# Designing a minibinder against a RelE/ParE family toxin

The target is a bacterial RelE/ParE family toxin from a type II toxin-antitoxin system.

Target sequence: MKLTRPVSWIKAARKDFETFPLDVQSDILSALTMVADGVTPGVAKPLKGLDGGVFELALRHRGDAFRAVYALKIDSDIWVLHAFQKKSKHGIKTPLSEINLIRERLRRLQEALR

Starting binder sequence: MSSSSRRKKAKIRVLVVSIVRQVFSLFETVEELFSVMEELAESGGDEEEEEEIERLAKRIKGQAIYLEIMMVILYLLIKALQ

In silico complex, binder last:
Amino acid sequence: MKLTRPVSWIKAARKDFETFPLDVQSDILSALTMVADGVTPGVAKPLKGLDGGVFELALRHRGDAFRAVYALKIDSDIWVLHAFQKKSKHGIKTPLSEINLIRERLRRLQEALR
Amino acid sequence: MSSSSRRKKAKIRVLVVSIVRQVFSLFETVEELFSVMEELAESGGDEEEEEEIERLAKRIKGQAIYLEIMMVILYLLIKALQ
């Protein structure tokens, strides 16, 4: 049996994740466990505008859209960088402000883990 | 049984399997930590081994936090069925 990678959280991402409906939290955890086992979940897409290894999970619950963003290539852990509810008026793409926040968190995390 | 209840039971089953896999991963990390600690004791002090011990301890902390999150969600899903 292959070792499952640990899943680690930026504190702010965990805090935002904990505000999601319970069913959404459960679905995100199930997806992250697949990622930790080396399997790309069906709800995961590469996040464009960032270096490779950053993915977005797309979940819906009662018409609301939820997102969780994780990174595979920082260290041996799966890192959850961001979690947010996507407002319906923003279309399909992740807003630039969320991309910029993720980029900043990624940079800071990589610096901290050297 | 309602479709909502069936979905929650399915989520519970998946989460339990996930927890078991993460527990095995934690045991592996603890075993690795023990092995490095034995090597450090035999060497009388090695900077690389001390750094590895710190890395493994930090990894165990992260694994424990993730397990706590999963266990809380598992408990809440079970309560939601009642």

All structures and outcomes here are computed predictions, and none has been measured in a laboratory.

## Design 1: Position 69

Swapping I to L at position 69 of the binder is predicted to be neutral. On the binder's second helix, I69 rests against target W9, R14 and L29. Leucine, equal in size but differently branched, keeps target W9 and trades the others for E18, apparently an even exchange. The starting binder remains the incumbent, the best design so far.

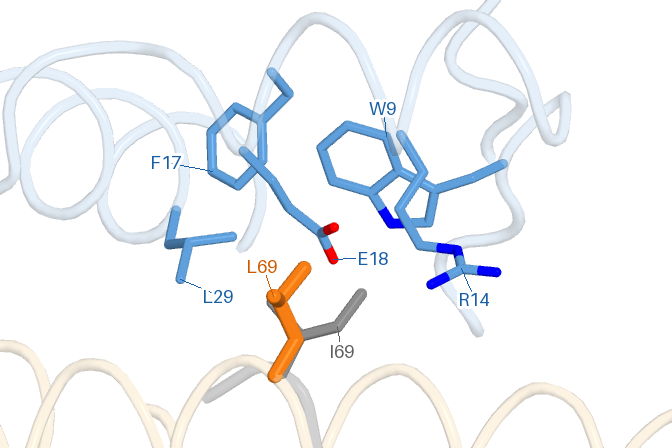
I to L at position 69, with the old side chain in gray, the new one in orange, and target W9, R14, F17, E18 and L29 in blue. Throughout, dashed lines are the polar contacts of just the one model drawn; the text goes by what most predictions agree on, which may be fewer bonds.

## Design 2: Position 68

With E to Q at position 68, predicted affinity holds steady. Binder E68 only grazes target R14, and the uncharged glutamine has no consistent partner, which suggests that the charge contributes little in this pose. The swap is not kept.

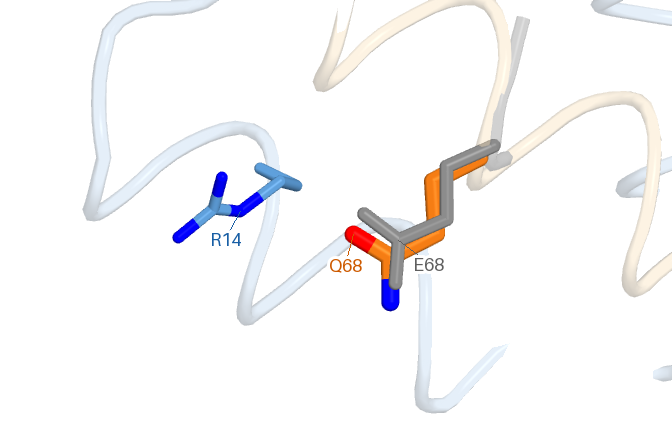
E to Q at position 68, beside target R14.

## Design 3: Position 66

Swapping Y to H at position 66 makes predicted affinity rise sharply. The tyrosine lies against target V7 and L29 and hydrogen bonds to T33. Histidine keeps target V7 and settles against W9, forming a hydrogen bond with it.

The smaller ring, whose nitrogens can donate or accept hydrogen bonds, seems better suited to this target strand and may let its neighbors seat more closely. Binder I69 now reaches target F17, binder M70 meets target L29, and binder Q22 bonds to the backbone of target R5. This design becomes the incumbent.

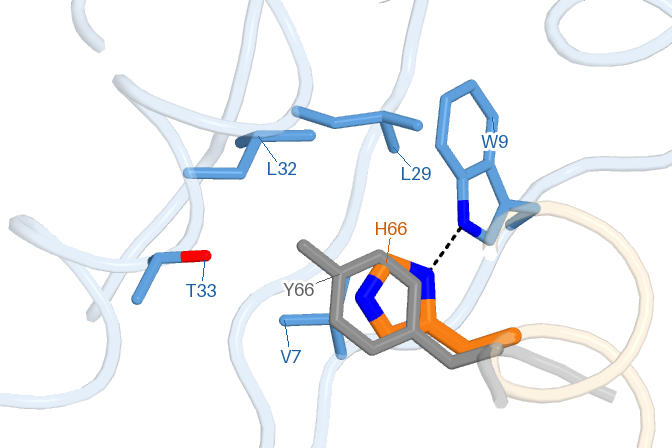
Y to H at position 66, among target V7, W9, L29, L32 and T33.

## Design 4: Position 14

The swap of V to S at position 14 is predicted to be deleterious. Both side chains merely brush target S30, so direct contacts do not explain the result. The binder moves, however, losing hydrogen bonds to target T33 and R5. Serine may support the first helix less well, and valine stays.

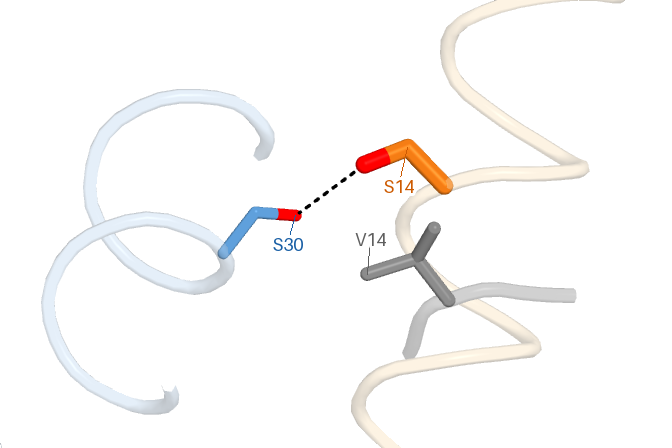
V to S at position 14, near target S30.

## Design 5: Position 21

After R to E at position 21, predicted affinity falls steeply. Binder R21 touches target M1, bonds to the backbone of K2 and forms a salt bridge with D37. The variant cannot be placed reliably, so its contacts are unknown. Repulsion between glutamate and target D37 is a plausible cause, and the swap is discarded.

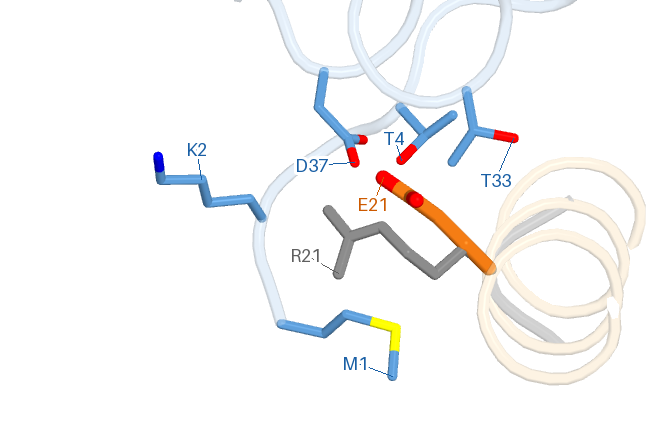
R to E at position 21, overlaid on the earlier pose with target M1, K2, T4, T33 and D37.

## Design 6: Positions 22 and 65

Combining Q to W at position 22 with I to E at position 65 gives a design predicted to bind far worse. Tryptophan touches target V7 and A36 but gives up glutamine's hydrogen bond to the target R5 backbone. Binder E65 scarcely reaches target R14, which isoleucine lay against, so an opposite charge does not guarantee a salt bridge. Either swap could be responsible, and neither is kept.

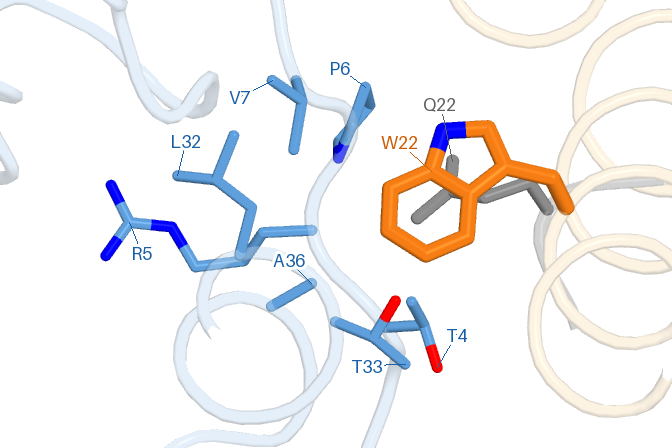
Q to W at position 22, with target R5, V7, A36 and their neighbors.

## Design 7: Position 68

Changing E to H at position 68 leaves predicted affinity about level. In the incumbent, binder E68 forms a salt bridge with target R14, which histidine only skims. The bridge appears dispensable, as ion pairs exposed to water often are. The incumbent stands.

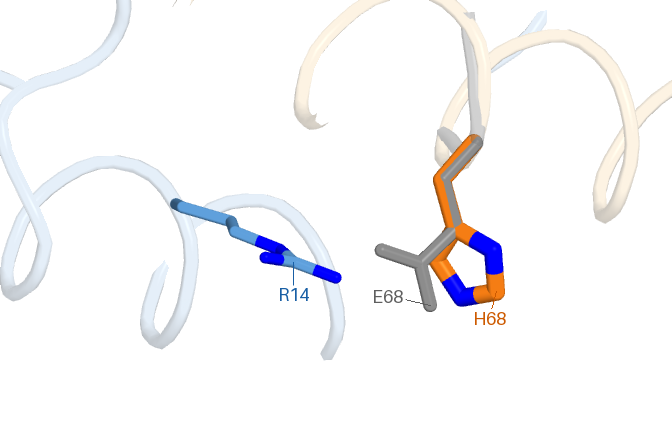
E to H at position 68, next to target R14.

## Design 8: Positions 21 and 68

With R to W at position 21 and E to H at position 68, the modelled interface deteriorates. Tryptophan retains contact with target M1 but loses the K2 backbone bond and the D37 salt bridge, while histidine lets go of target R14. Since the histidine swap alone is neutral, position 21 is the likelier cause: bulk apparently cannot replace arginine's polar contacts. Both swaps are dropped.

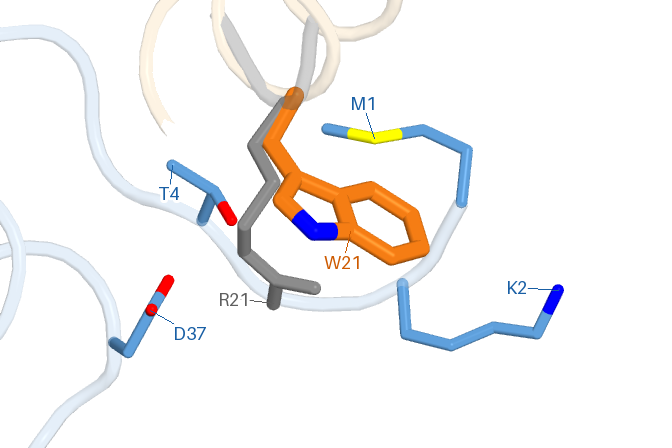
R to W at position 21, with target M1, K2, T4 and D37.

## Design 9: Position 55

The swap of R to K at position 55 is predicted to be beneficial. Neither residue consistently touches the target, so local contacts offer no explanation. The binder repositions, gaining contacts from its K11 to target D23 and D27 and a hydrogen bond from its S25 to target T4, while losing bonds to target T33 and R5. This design becomes the incumbent, carrying H66 and K55.

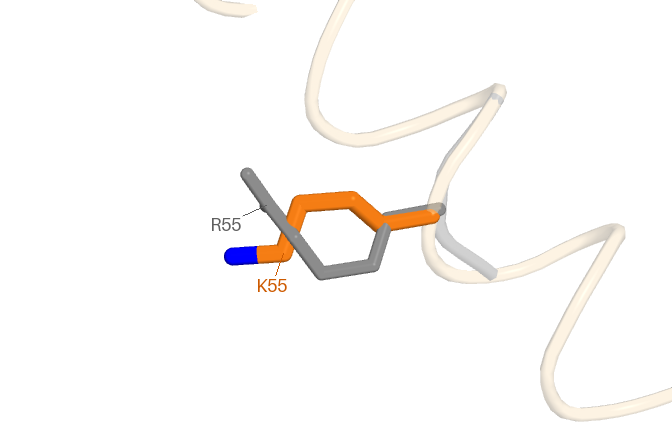
R to K at position 55, with the old binder overlaid on the new pose and no target residue close enough to draw.

## Design 10: Position 69

When I to L at position 69 is tried on this incumbent, predicted affinity falls. Isoleucine contacts target R14 and L29, whereas leucine contacts W9, R14, F17 and E18. The binder also moves, and its K8 loses a salt bridge with target D23, although other contacts form.

Touching more residues is thus no assurance of improvement, and a swap that is neutral in one background can cost in another. Leucine leaves target L29 both times, so that loss alone cannot explain the difference. Isoleucine stays.

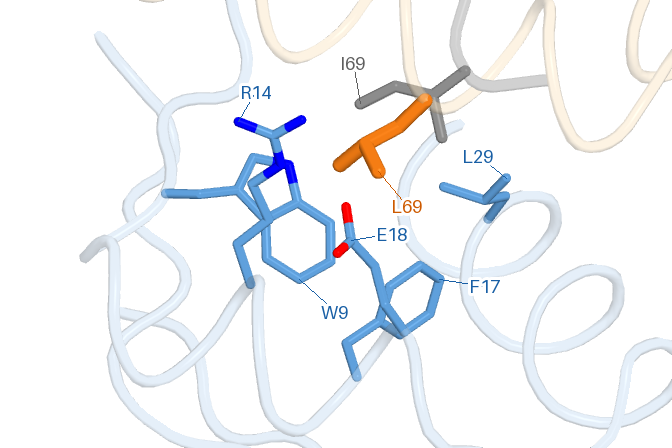
I to L at position 69, among target W9, R14, F17, E18 and L29.

## Design 11: Positions 28 and 76

With E to Y at position 28 and L to R at position 76, the modelled interface improves. Tyrosine lies against target L3, which glutamate hardly reached. Arginine preserves leucine's contact with target L22, plausibly through the nonpolar stem of its side chain. As the binder resettles, its L15 regains target L29 and its S18 again bonds to target T33. The credit cannot be divided, and both swaps enter the incumbent.

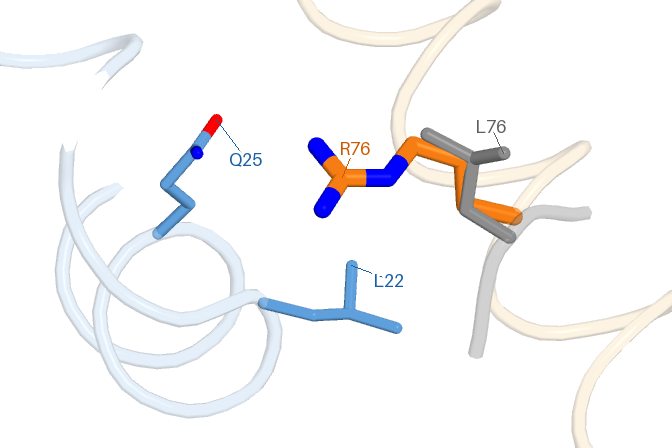
L to R at position 76, beside target L22 and Q25.

## Design 12: Positions 15 and 73

Pairing L to R at position 15 with I to V at position 73 yields a design predicted to bind better. Arginine keeps leucine's contact with target L29 and adds hydrogen bonds to S30 and to both the side chain and backbone of S26. The smaller valine still meets target Q25, S26 and L29 but no longer L22.

A long side chain with a polar tip seems well matched to this partly polar target helix, though neither swap is tested alone. Elsewhere, binder K55 now reaches target L113. Both swaps are carried forward.

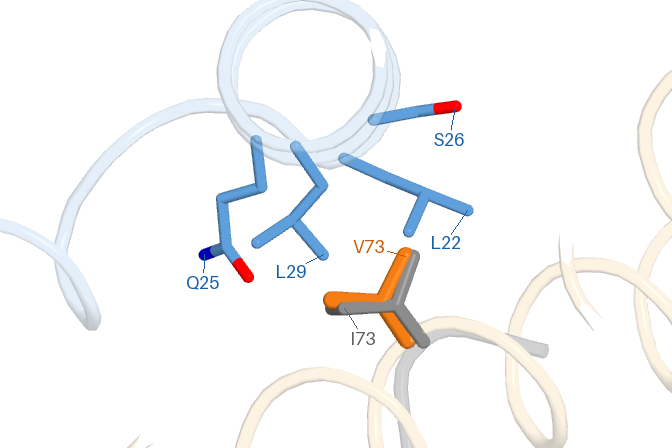
I to V at position 73, facing target L22, Q25, S26 and L29.

## Design 13: Positions 15 and 55

Together, R to Y at position 15 and K to I at position 55 are predicted to be strongly deleterious. Tyrosine touches target S26 and L29 without arginine's hydrogen bonds. Isoleucine loses lysine's contacts with target L113 and R114, including a backbone hydrogen bond. Each swap removes a long, flexible hydrogen bond donor, so either or both may account for the drop. The incumbent is unchanged.

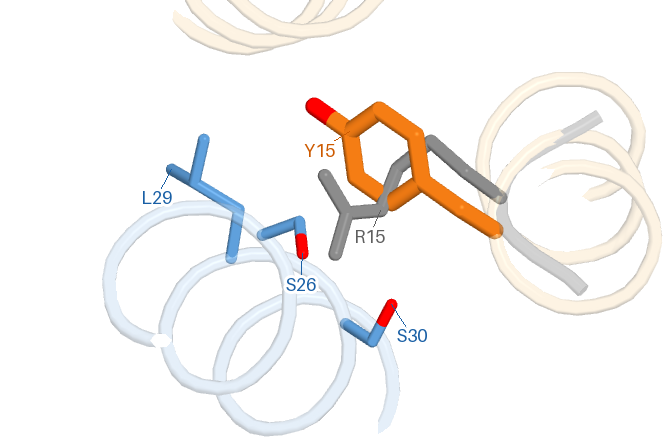
R to Y at position 15, with the old binder overlaid on the new pose near target S26, L29 and S30.

## Design 14: Position 65

The design with I to D at position 65 is predicted to bind worse. Isoleucine nestles against target W9, K11 and R14, while aspartate engages none of them and the binder shifts. Despite its positive charges, this patch seems to favor a nonpolar partner for its aromatic ring and long side-chain stems. Glutamate's poor contact in design 6 fits that reading. Isoleucine is retained.

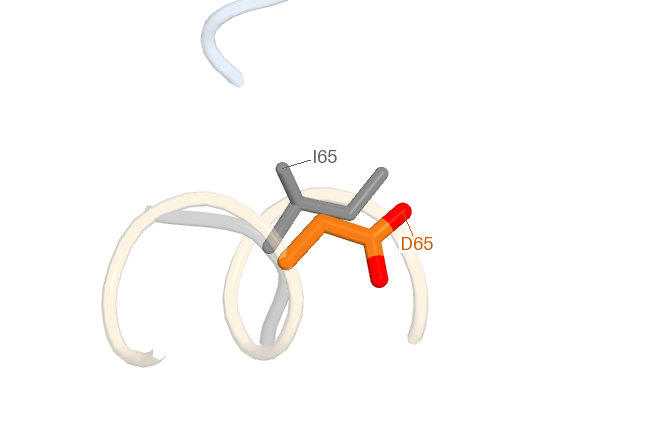
I to D at position 65, with the old binder overlaid on the new pose and no target residue near enough to show.

## Design 15: Positions 21 and 63

With R to K at position 21 and Q to R at position 63, the modelled interface deteriorates greatly. Lysine keeps the salt bridge to target D37 but loses the K2 backbone bond. Binder R63 turns glutamine's hydrogen bond with target D77 into a salt bridge. Meanwhile, binder R59 gives up target S8, S76 and D77 and pairs with D75, suggesting that the two arginines compete for one site. Neither swap is adopted.

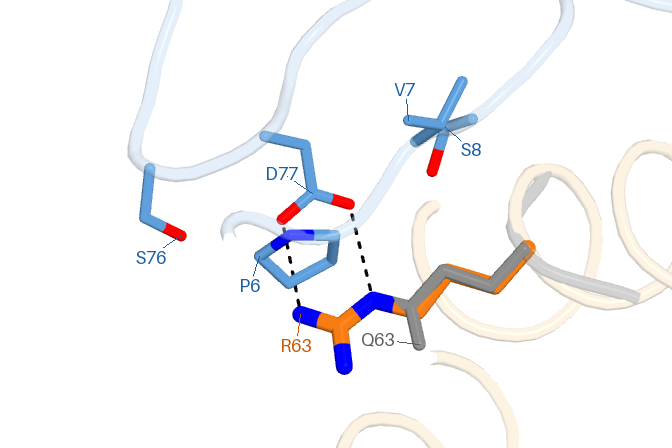
Q to R at position 63, with target P6, V7, S8, S76 and D77.

## Design 16: Position 21

On its own, R to K at position 21 is predicted to be neutral. Lysine again loses the bond to target K2 while holding T4 and D37. Alongside the glutamate and tryptophan variants, this suggests that positive charge is what matters here. It also points to binder R63 as the main liability in design 15. The incumbent keeps R21.

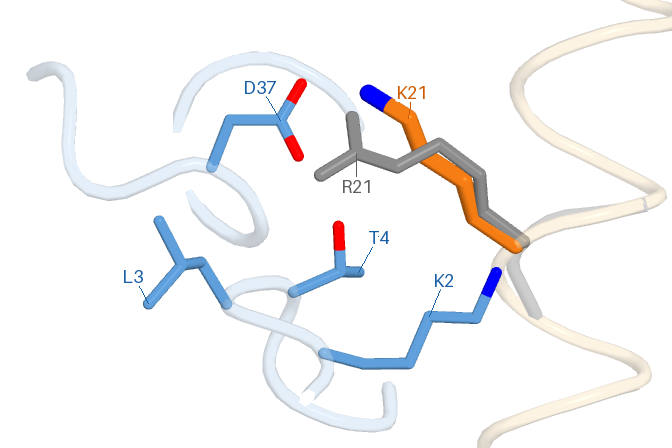
R to K at position 21, near target K2, L3, T4 and D37.

## Design 17: Position 25

Predicted affinity is essentially unchanged by S to H at position 25. Histidine preserves serine's bond to the target T4 backbone and its contact with P6, adding a bond to the T4 side chain and contact with R5. Binder R59 loses its backbone bond to target S8, which may offset these gains. Serine stays.

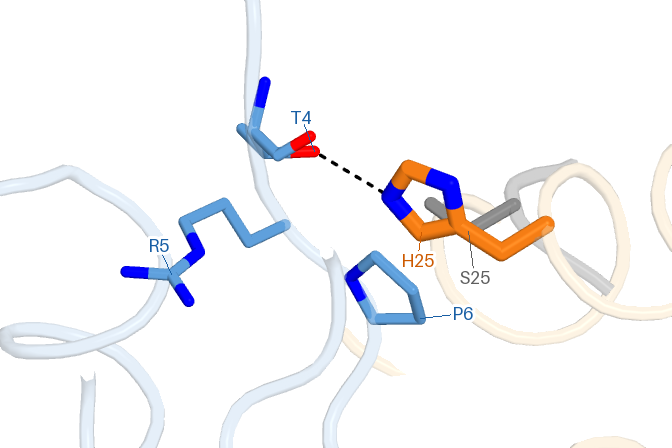
S to H at position 25, alongside target T4, R5 and P6.

## Design 18: Position 11

Swapping K to V at position 11 makes predicted affinity fall. Lysine forms a salt bridge with target D27, whereas the short, uncharged valine only grazes S26 and S30. More distant contacts with target P6 and L113 also disappear, so the bridge may help hold the whole binder in place. The swap is rejected.

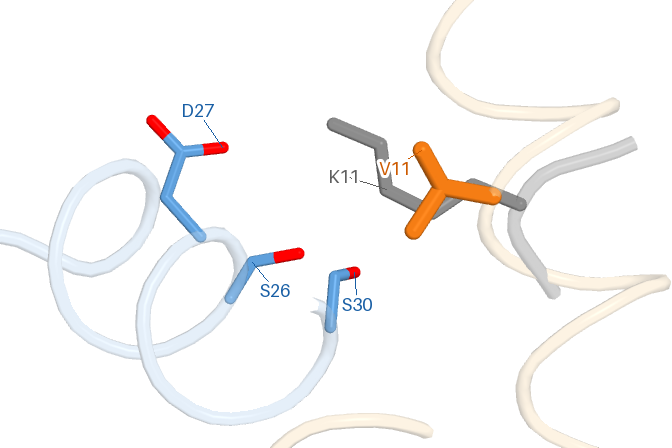
K to V at position 11, opposite target S26, D27 and S30.

## Design 19: Position 59

The design with R to N at position 59 is predicted to bind much worse. Arginine forms a salt bridge with target D77, hydrogen bonds to S76 and, through its own backbone, bonds to S8. Asparagine instead meets target T4 and P6, and the displaced binder loses the bridge from its K11 to target D27. Asparagine probably lacks the reach and charge to maintain this network, which also breaks in design 15. The incumbent stands.

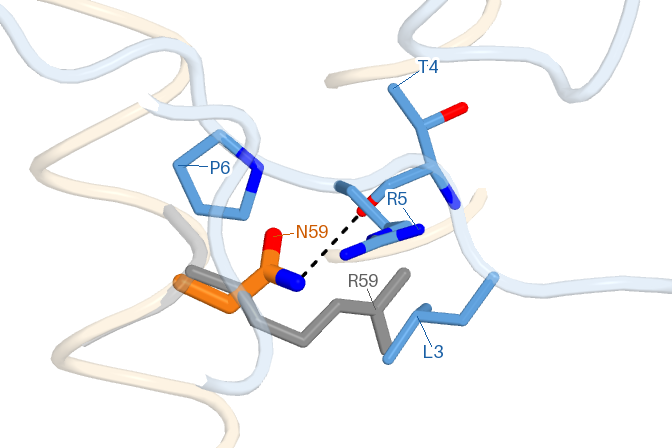
R to N at position 59, with the old binder overlaid on the new pose beside target L3, T4, R5 and P6.

## The resulting binder

The best design overall is design 12, which is predicted to bind far better than the starting binder and has a confidently modelled interface. It differs from the start by carrying R15, Y28, K55, H66, V73 and R76.

Final binder sequence: MSSSSRRKKAKIRVRVVSIVRQVFSLFYTVEELFSVMEELAESGGDEEEEEEIEKLAKRIKGQAIHLEIMMVVLYRLIKALQ

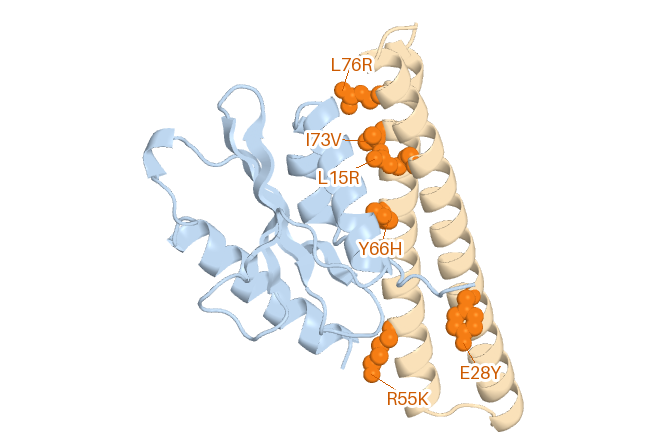
The final complex, with the target in pale blue, the binder in pale orange and side chains that differ from the start as orange spheres.

## What this target wants from a binder

Along the binder's second helix, the predictions favor histidine over tyrosine at position 66, against target V7 and W9. They favor nonpolar side chains around it: isoleucines at 65 and 69 cover the patch around target W9 and R14, while binder M70, V73 and L77 extend the contact over target L29 and L22. Near target D77, they favor arginine at 59 with an uncharged glutamine at 63. Binder K55 reaches the target's C-terminal end.

Along the first helix, the predictions favor long, positive side chains: lysine at 11 for target D27, and arginine or lysine at 21 for target D37. Binder R15 bonds to target S26 and S30, and binder Q22 to the target backbone, although both are tested only in paired swaps. Positions 25 and 68 tolerate the alternatives tried, without gain.

The predictions disfavor glutamate or tryptophan at 21, an acid at 65, short uncharged residues at 11 or 59, and probably a competing arginine at 63. Even modest swaps, such as serine at 14 or leucine at 69, can move the binder and lower predicted affinity.